# A nanobody against a biotin/lipoyl-binding carrier protein

The target is a biotin/lipoyl-binding carrier protein from Actinomycetes.

Target sequence: MAEEVRAEIPANVLRIEVEVGQEVKAGQTLVLLESMKMEIPAVPEEPGRVARIAVAAGDVIQEGDLIAVLE

Starting nanobody, numbered sequentially along the chain: QVQLQESGGGLVQAGGSLRLSCAASGNISSLLLTGWYRQAPGKERELVASILSDDFTLYADSVKGRFTISRDNAKNTVYLQMNSLKPEDTAVYYCAAIQSRRRLLSPNLPGSYDYWGQGTQVTVSS

Modelled complex:
């Protein structure tokens, strides 16, 4: 039961808030994004364990880019 | 089916402090984010602070270091502690909440909020 969290807009990655292997709850902040001077938390819709973090602080990402995978 | 009730507003002199409360009731178990907005006369509502279900917090630059948002889960209440108040903080303060599931939370967008309180007036005199 995997969940992919993807960028829905172009954004800068400000911070990574979790680590691979960490258990997370629905709505828990995984990555903090910035778009047009607005801070945008990226969160899972379901609880899970972080299997992959596909971004790093300082990255510029585009709509559709993978941010994280939860299992 | 969530109701938000603000309290704690009032008149205070510049440099003073106030604590606002936002009590939530109803089907509140899945709220993702609660935020405080303010609206001065003739201006648009603007985000002041927000707190996520995991206690992650975000602040407007104009209030960083002066305001603190916090939550008491036992009372289903979110607080805004406002210190070092300035006349430009004068506004109606609104509590708002996001419950709809989504993966990108947009606390700065008023249209992203599912519920709004009625507002509480804060007036800071010089």
């Amino acid at each position: 039961m995997a969940e992919e969290v993807r960028a829905e807009i172009p954004a800068n990655v400000l911070r990574i808030e979790v680590e691979v292997g960490q258990e997370v709850k629905a709505g828990q902040t995984l990555v903090l994004l910035e778009s047009m001077k607005m801070e945008i938390p990226a969160v899972p819709e379901e609880p899970g364990r972080v299997a992959r973090i596909a971004v790093a602080a300082g990255d510029v990402i585009q709509e559709g880019d993978l941010i994280a995978v939860l299992e | 089916q969530v109701q938000l009730q603000e309290s704690g507003g009032g008149l205070v002199q510049a440099g003073g402090s106030l604590r606002l409360s936002c009590a939530a009731s109803g089907n509140i178990s899945s709220l993702l984010l609660t935020g405080w907005y303010r609206q001065a006369p003739g201006k648009e509502r603007e985000l002041v602070a927000s707190i996520l279900s995991d206690d992650f917090t975000l602040y407007a630059d104009s209030v960083k270091g002066r305001f603190t948002i916090s939550r008491d889960n036992a009372k289903n209440t979110v607080y805004l502690q406002m210190n070092s108040l300035k006349p430009e903080d004068t506004a109606v303060y609104y509590c708002a909440a996001i419950q709809s599931r989504r993966r990108l939370l947009s606390p700065n967008l008023p249209g992203s909020y599912d519920y709004w309180g009625q507002g509480t007036q804060v007036t800071v005199s010089s």

All structures and binding effects here are computed, and it would take experiments to confirm them.

## CDR3 and its neighbors

Round 1 applies R101M/R102G/L105E to the starting nanobody, our first template. R101 forms a salt bridge with target E46 and hydrogen-bonds to the E45 backbone, while R102 grazes target V43 and E45. L105 lies against target P41 and V43, with a backbone hydrogen bond to P41.

Predicted binding is much weaker, and the variant has no reliable placement on the target. Removing positive charge and adding negative charge probably suits this acidic surface poorly.

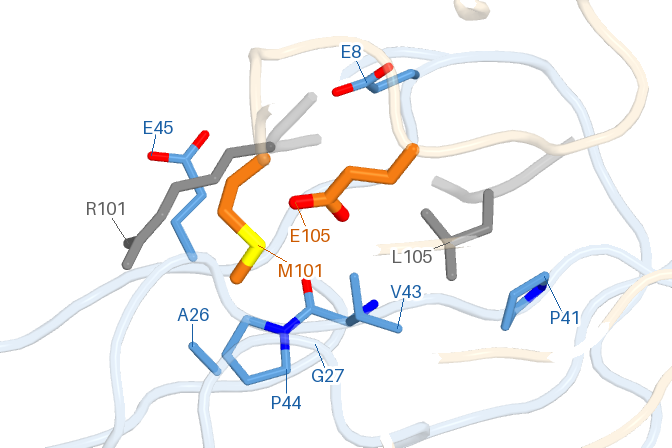
L105E and R101M near target P41, V43 and E45, with old side chains in gray, new ones in orange and target residues in blue. Here and below, any dashes link polar atoms that lie close in one sampled model; the text goes by what most predictions agree on, which may be fewer bonds.

Round 2 tries F56R/R103M/L105W. Besides L105, it replaces F56, which rests on target E17, T29 and L32, and R103, which forms salt bridges with target E3 and E45, touches V5 and makes a backbone hydrogen bond to V43.

The result is a large predicted loss, with no dependable pose. Methionine keeps much of arginine's reach but cannot form salt bridges, which is one plausible cause.

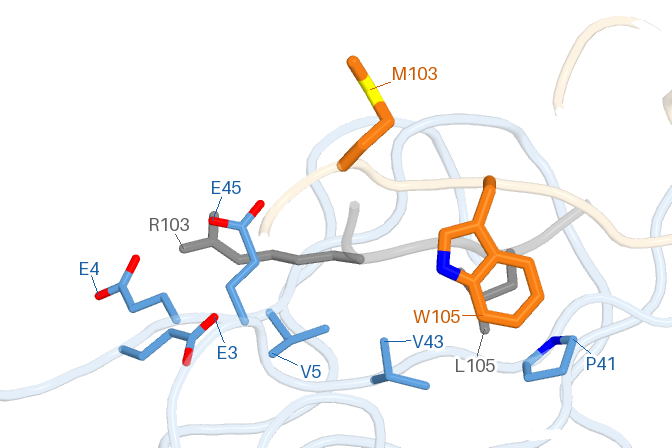
R103M and L105W, overlaid on the template's pose, near target E3, P41, V43 and E45.

Round 3 makes L52T/L105N/N108R. In the template, L52 and L105 both contact target P41, and N108 sits against target M38.

These mutations are expected to reduce affinity sharply, and the binding mode becomes uncertain. Replacing both leucines with smaller polar residues may strip away the nonpolar cover around the target's proline.

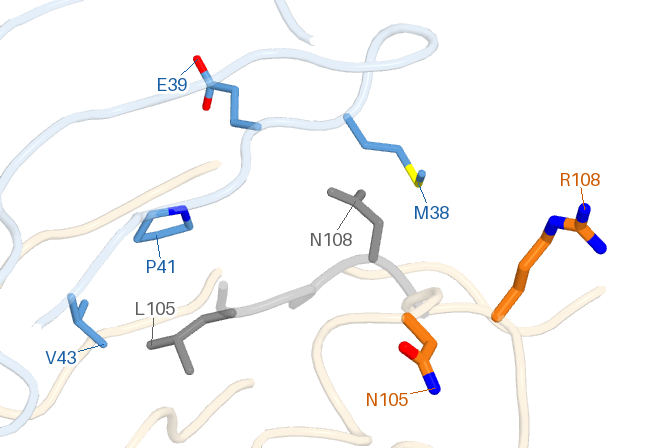
L105N and N108R, superimposed on the template's pose, beside target M38, P41 and V43.

Round 4 brings L32N/R103Q/L109F. The binder's L32 only brushes target G27, R103 pairs with target E3 and E45, and L109 touches target M38.

Predicted binding is weaker, and the complex is too uncertain to read contacts from. Glutamine can donate hydrogen bonds but has no charge to offer the glutamates, which may account for some of the loss.

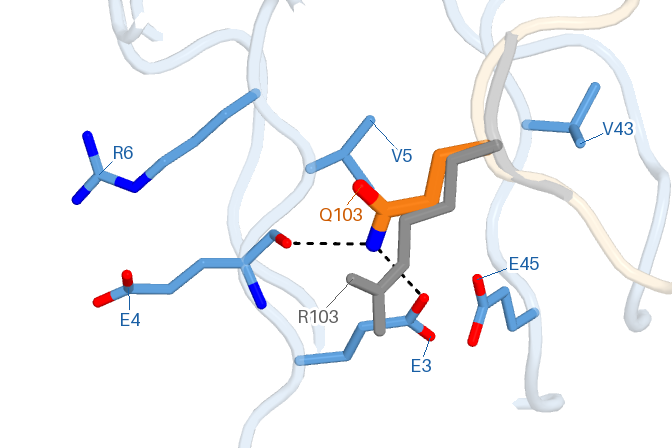
R103Q among target E3, V5, V43 and E45.

Round 5 tests D54Y/R101N/R103Y. D54 leans on target Q28 and hydrogen-bonds to T29, including its backbone, while the arginines engage target E3, E45 and E46.

A steep predicted loss follows, with no settled pose. The variant gives up its salt-bridging arginines and puts a bulky ring in place of a compact hydrogen-bond acceptor, and either could be costly.

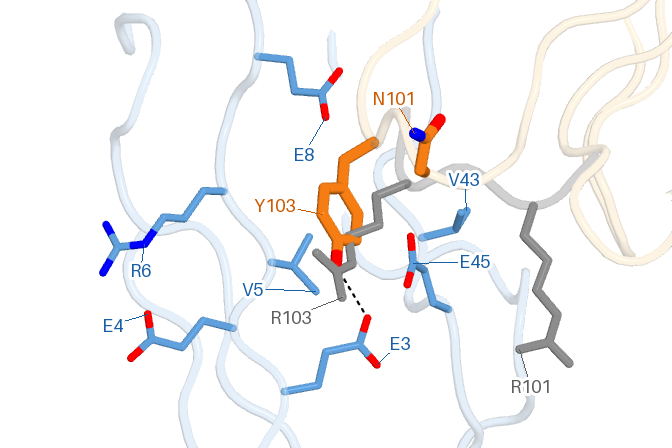
R103Y and R101N near target E3, V43 and E45.

## Position 104 and the target's nonpolar side chains

Round 6 introduces F56S/R101H/L104I. F56 covers target E17, T29 and L32, R101 pairs with target E46, and L104 nestles against target E8, I40 and A42.

Predicted binding is far weaker, and no convincing complex emerges. Serine leaves little to pack with, and histidine is shorter than arginine and mostly neutral. With those changes alongside it, the subtler isoleucine swap cannot be judged.

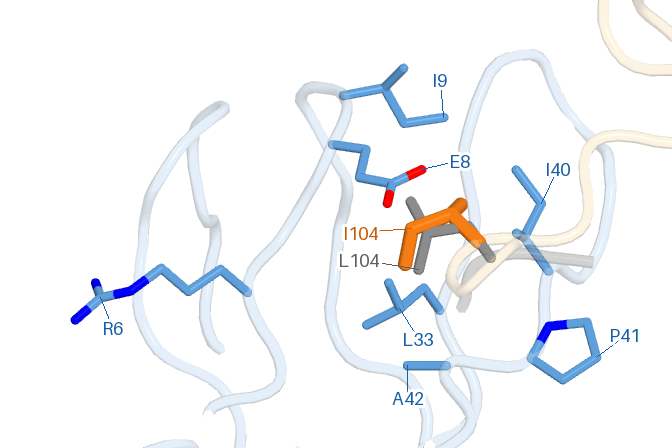
L104I beside target E8, L33, I40 and A42.

Round 7 combines L52E/R103D/L104A. The outgoing L52 contacts target P41, R103 bridges target E3 and E45, and L104 touches target E8, I40 and A42.

Affinity is expected to fall a long way, and the nanobody's position is unresolved. Aspartate would likely repel the glutamates that arginine attracts, while the other two mutations remove nonpolar bulk.

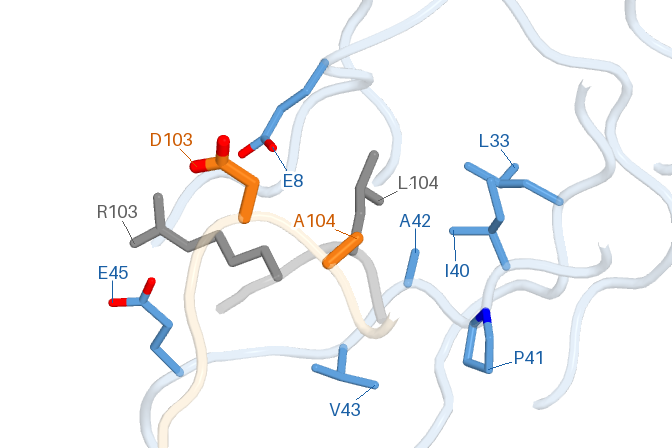
R103D and L104A, laid over the template's pose, near target I40, A42 and E45.

Round 8 makes T34V/L58F/L104F. T34 has no persistent contact with the target, L58 lies on target L32, E39 and P41, and L104 meets target E8, I40 and A42.

Predicted binding is stronger, and this variant becomes the template. F104 keeps the leucine's partners and extends to target L33 and I67, whereas F58 touches the same residues as before and V34 makes no steady contact. The ring at 104 probably fills a nonpolar recess more completely, though the three mutations are not tested separately.

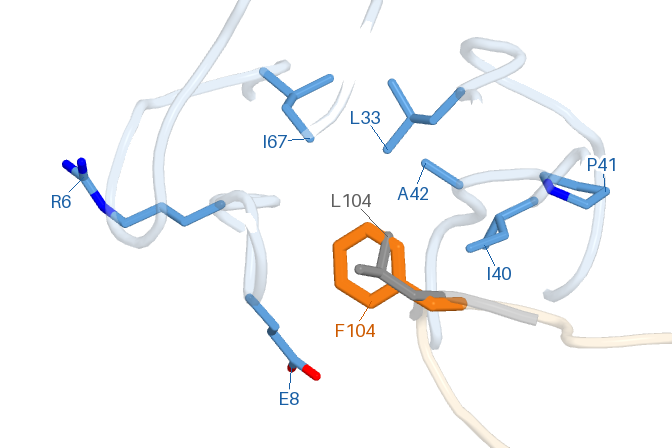
L104F with target E8, L33, I40, A42 and I67.

## Around target I40 and P41

Round 9 applies F58L/S106L. F58 rests on target L32, E39 and P41, and S106 makes no lasting contact with the target.

The pair gives a predicted gain and is carried forward. The restored L58 keeps the same partners, and L106 now packs against target I40. Nearby, R103 picks up contact with target V5, and F104 with target A7. Added nonpolar contact at 106 is a reasonable explanation, although the reversion may contribute. Position 58 apparently does not need a ring.

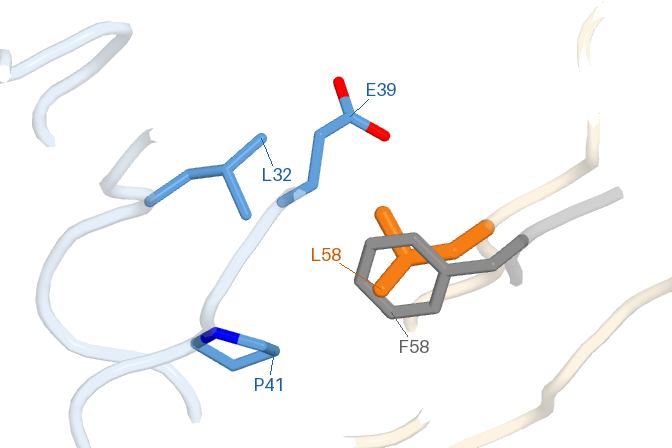
F58L against target L32, E39 and P41.

Round 10 tries L32F/L105Y/L109F. The binder's L32 and L109 only skim target G27 and M38, respectively. L105 touches target P41 and V43 and shares a backbone hydrogen bond with P41.

These mutations are expected to enhance affinity, and they enter the template. F32 settles onto target A26 and G27. Y105 keeps the backbone bond and the V43 contact but no longer packs on P41, while F109 has no steady partner. Elsewhere, P107 gains packing on target P41, and F104 gains target V5 while losing A7; R103 lets go of V5.

The broader face of F32 may help, as may the resettling of CDR3. The contacts do not explain why tyrosine is accepted at 105 when the tryptophan variant in round 2 fares poorly, but that variant also lacks F56 and R103.

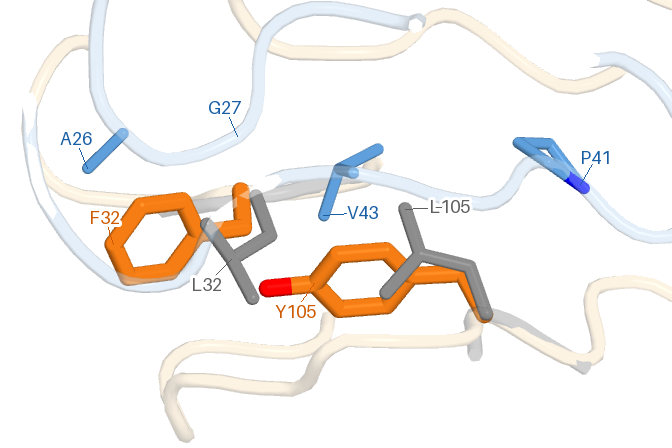
L105Y and L32F with target A26, G27, P41 and V43.

## The CDR3 arginines and the CDR2 face

Round 11 tests R102G/R103Y. R102 lightly touches target V43, P44 and E45, while R103 holds its salt bridges to target E3 and E45.

The predicted loss is large, leaving no trustworthy pose. Tyrosine cannot replace those charge pairs, and glycine may also make the loop floppier.

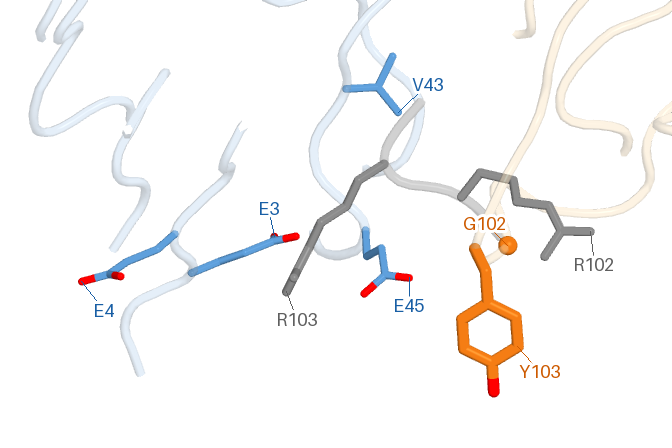
R103Y and R102G, placed on the template's pose, near target E3, V43 and E45.

Round 12 makes L52A/F56Y/R102V. L52 sits on target P41, F56 on target E17, T29 and L32, and R102 at the fringe of target V43, P44 and E45.

Predicted binding is much weaker, with no well-defined complex, even though R103 stays. Alanine may leave a gap over the proline, but the added hydroxyl at 56 or the lost charge at 102 could also matter.

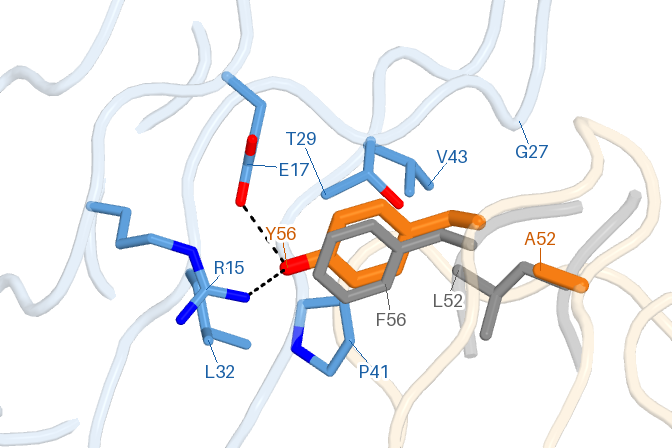
F56Y and L52A near target E17, T29, L32 and P41.

Round 13 introduces R102F/R103F. It replaces the arginine that grazes target V43, P44 and E45 along with the one that bridges target E3 and E45.

This is expected to reduce affinity greatly, and the docking becomes unreliable. Phenylalanine features in earlier predicted gains, but here the rings would face carboxylates, which likely prefer a cationic partner.

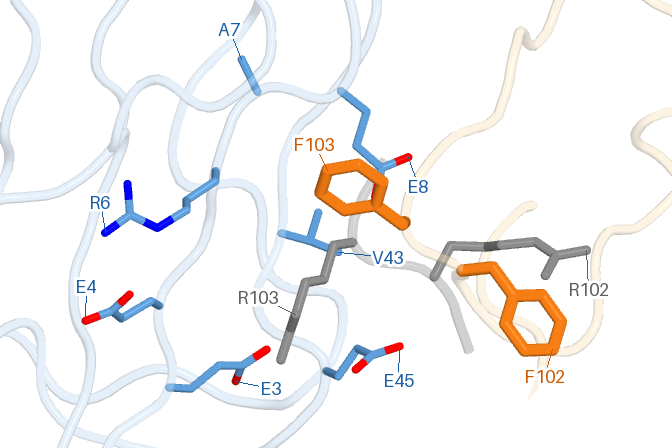
R103F and R102F, overlaid on the template's pose, near target E3, V43 and E45.

Round 14 combines S53T/R103Y/Y105H. S53 makes glancing contact with target A26 and G27, and R103 pairs with target E3 and E45. Y105 lies on target V43, with its backbone bonded to P41.

A large predicted loss results, again without a clear pose. The missing salt bridges are a likely factor, since every variant with R103Y fares badly. The effects of the other mutations remain unknown.

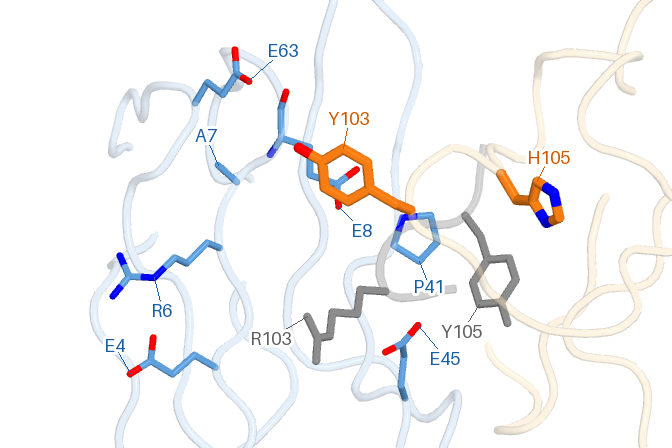
R103Y and Y105H, superimposed on the template's pose, with target E4, E8, P41 and E45.

## The aromatic contacts and the acidic patch

Round 15 applies F32L/F104H. The binder's F32 covers target A26 and G27, and F104 is surrounded by target V5, R6, E8, L33, I40, A42 and I67.

Predicted binding drops steeply, and no pose is secure. Earlier templates dock with leucine at 32, so suspicion falls mainly on H104. Its smaller, polar ring probably suits this largely nonpolar recess poorly.

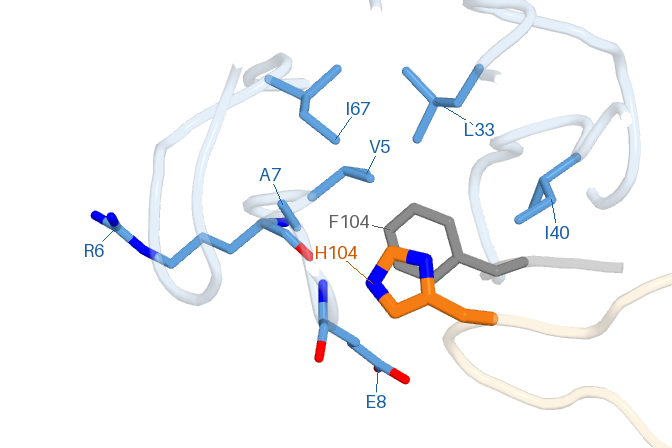
F104H, laid over the template's pose, among target V5, L33, I40 and I67.

Round 16 tries L52K/R103K/Y105R. L52 packs against target P41, R103 engages target E3 and E45, and Y105 contacts target V43 and the P41 backbone.

Affinity is expected to be far lower, and the placement is uncertain. Extra positive charge does not seem enough, even on an acidic target. At 52 and 105, it lands beside nonpolar proline and valine.

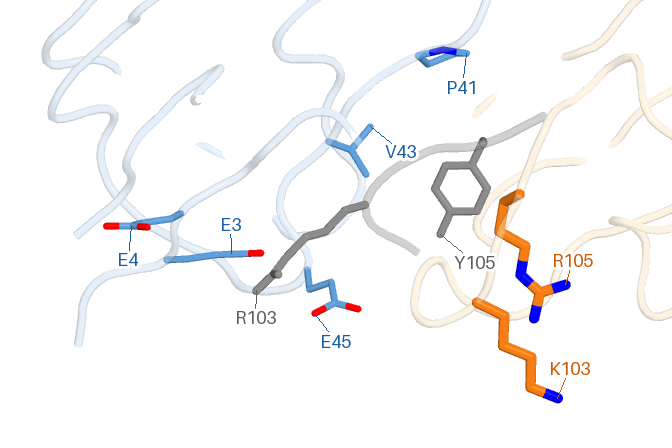
R103K and Y105R, placed on the template's pose, near target E3, P41, V43 and E45.

Round 17 makes D54T/R103K/N108I. D54 touches target Q28 and hydrogen-bonds to T29, R103 links target E3 and E45, and N108 rests on target M38.

The outcome is a large predicted loss, with no credible pose. Lysine keeps the charge but lacks arginine's broad guanidinium group, which may be needed to engage both glutamates. Disturbing the hydrogen bonds at 54 is another possible cause.

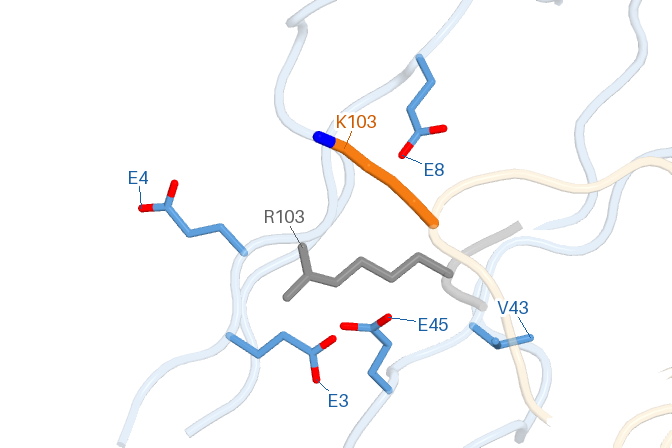
R103K near target E3, V43 and E45.

## What this target wants

The best design is the template from round 10, carrying L32F/T34V/L104F/L105Y/S106L/L109F. Its predicted binding is much stronger than that of the starting nanobody, and its interface is modelled with confidence.

Final sequence: QVQLQESGGGLVQAGGSLRLSCAASGNISSLFLVGWYRQAPGKERELVASILSDDFTLYADSVKGRFTISRDNAKNTVYLQMNSLKPEDTAVYYCAAIQSRRRFYLPNFPGSYDYWGQGTQVTVSS

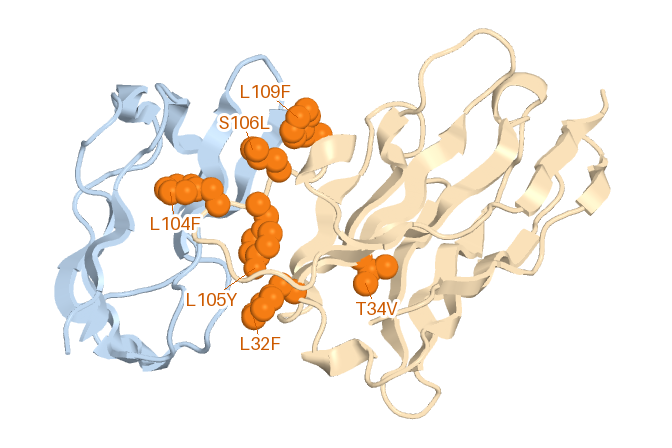
The final complex, with the target in pale blue, the binder in pale orange and side chains that differ from the start as orange spheres.

The predictions favor a CDR3 that combines well-placed charge with nonpolar packing. Arginines at binder positions 101 and 103 serve target E46, E3 and E45. Position 104 suits a large hydrophobic ring reaching target L33, I40 and I67, and leucine at 106 adds contact with I40. Position 105 accommodates leucine or tyrosine against target V43, while the backbones of 103 and 105 bond to target V43 and P41.

Around this core, the favored design keeps nonpolar L52, L58 and P107 on target P41, F56 on target L32, D54 bonded to target T29 and N108 on target M38. The binder's F32 covers target A26 and G27. V34 and F109 come along without steady contacts, so their value is unclear.

The predictions argue against replacing R103, even with lysine, shrinking the side chain at 104 or making it polar, and putting charged or small polar residues at 52 and 105. Because every round changes several residues together, these are patterns across variants, and no single mutation's effect is established.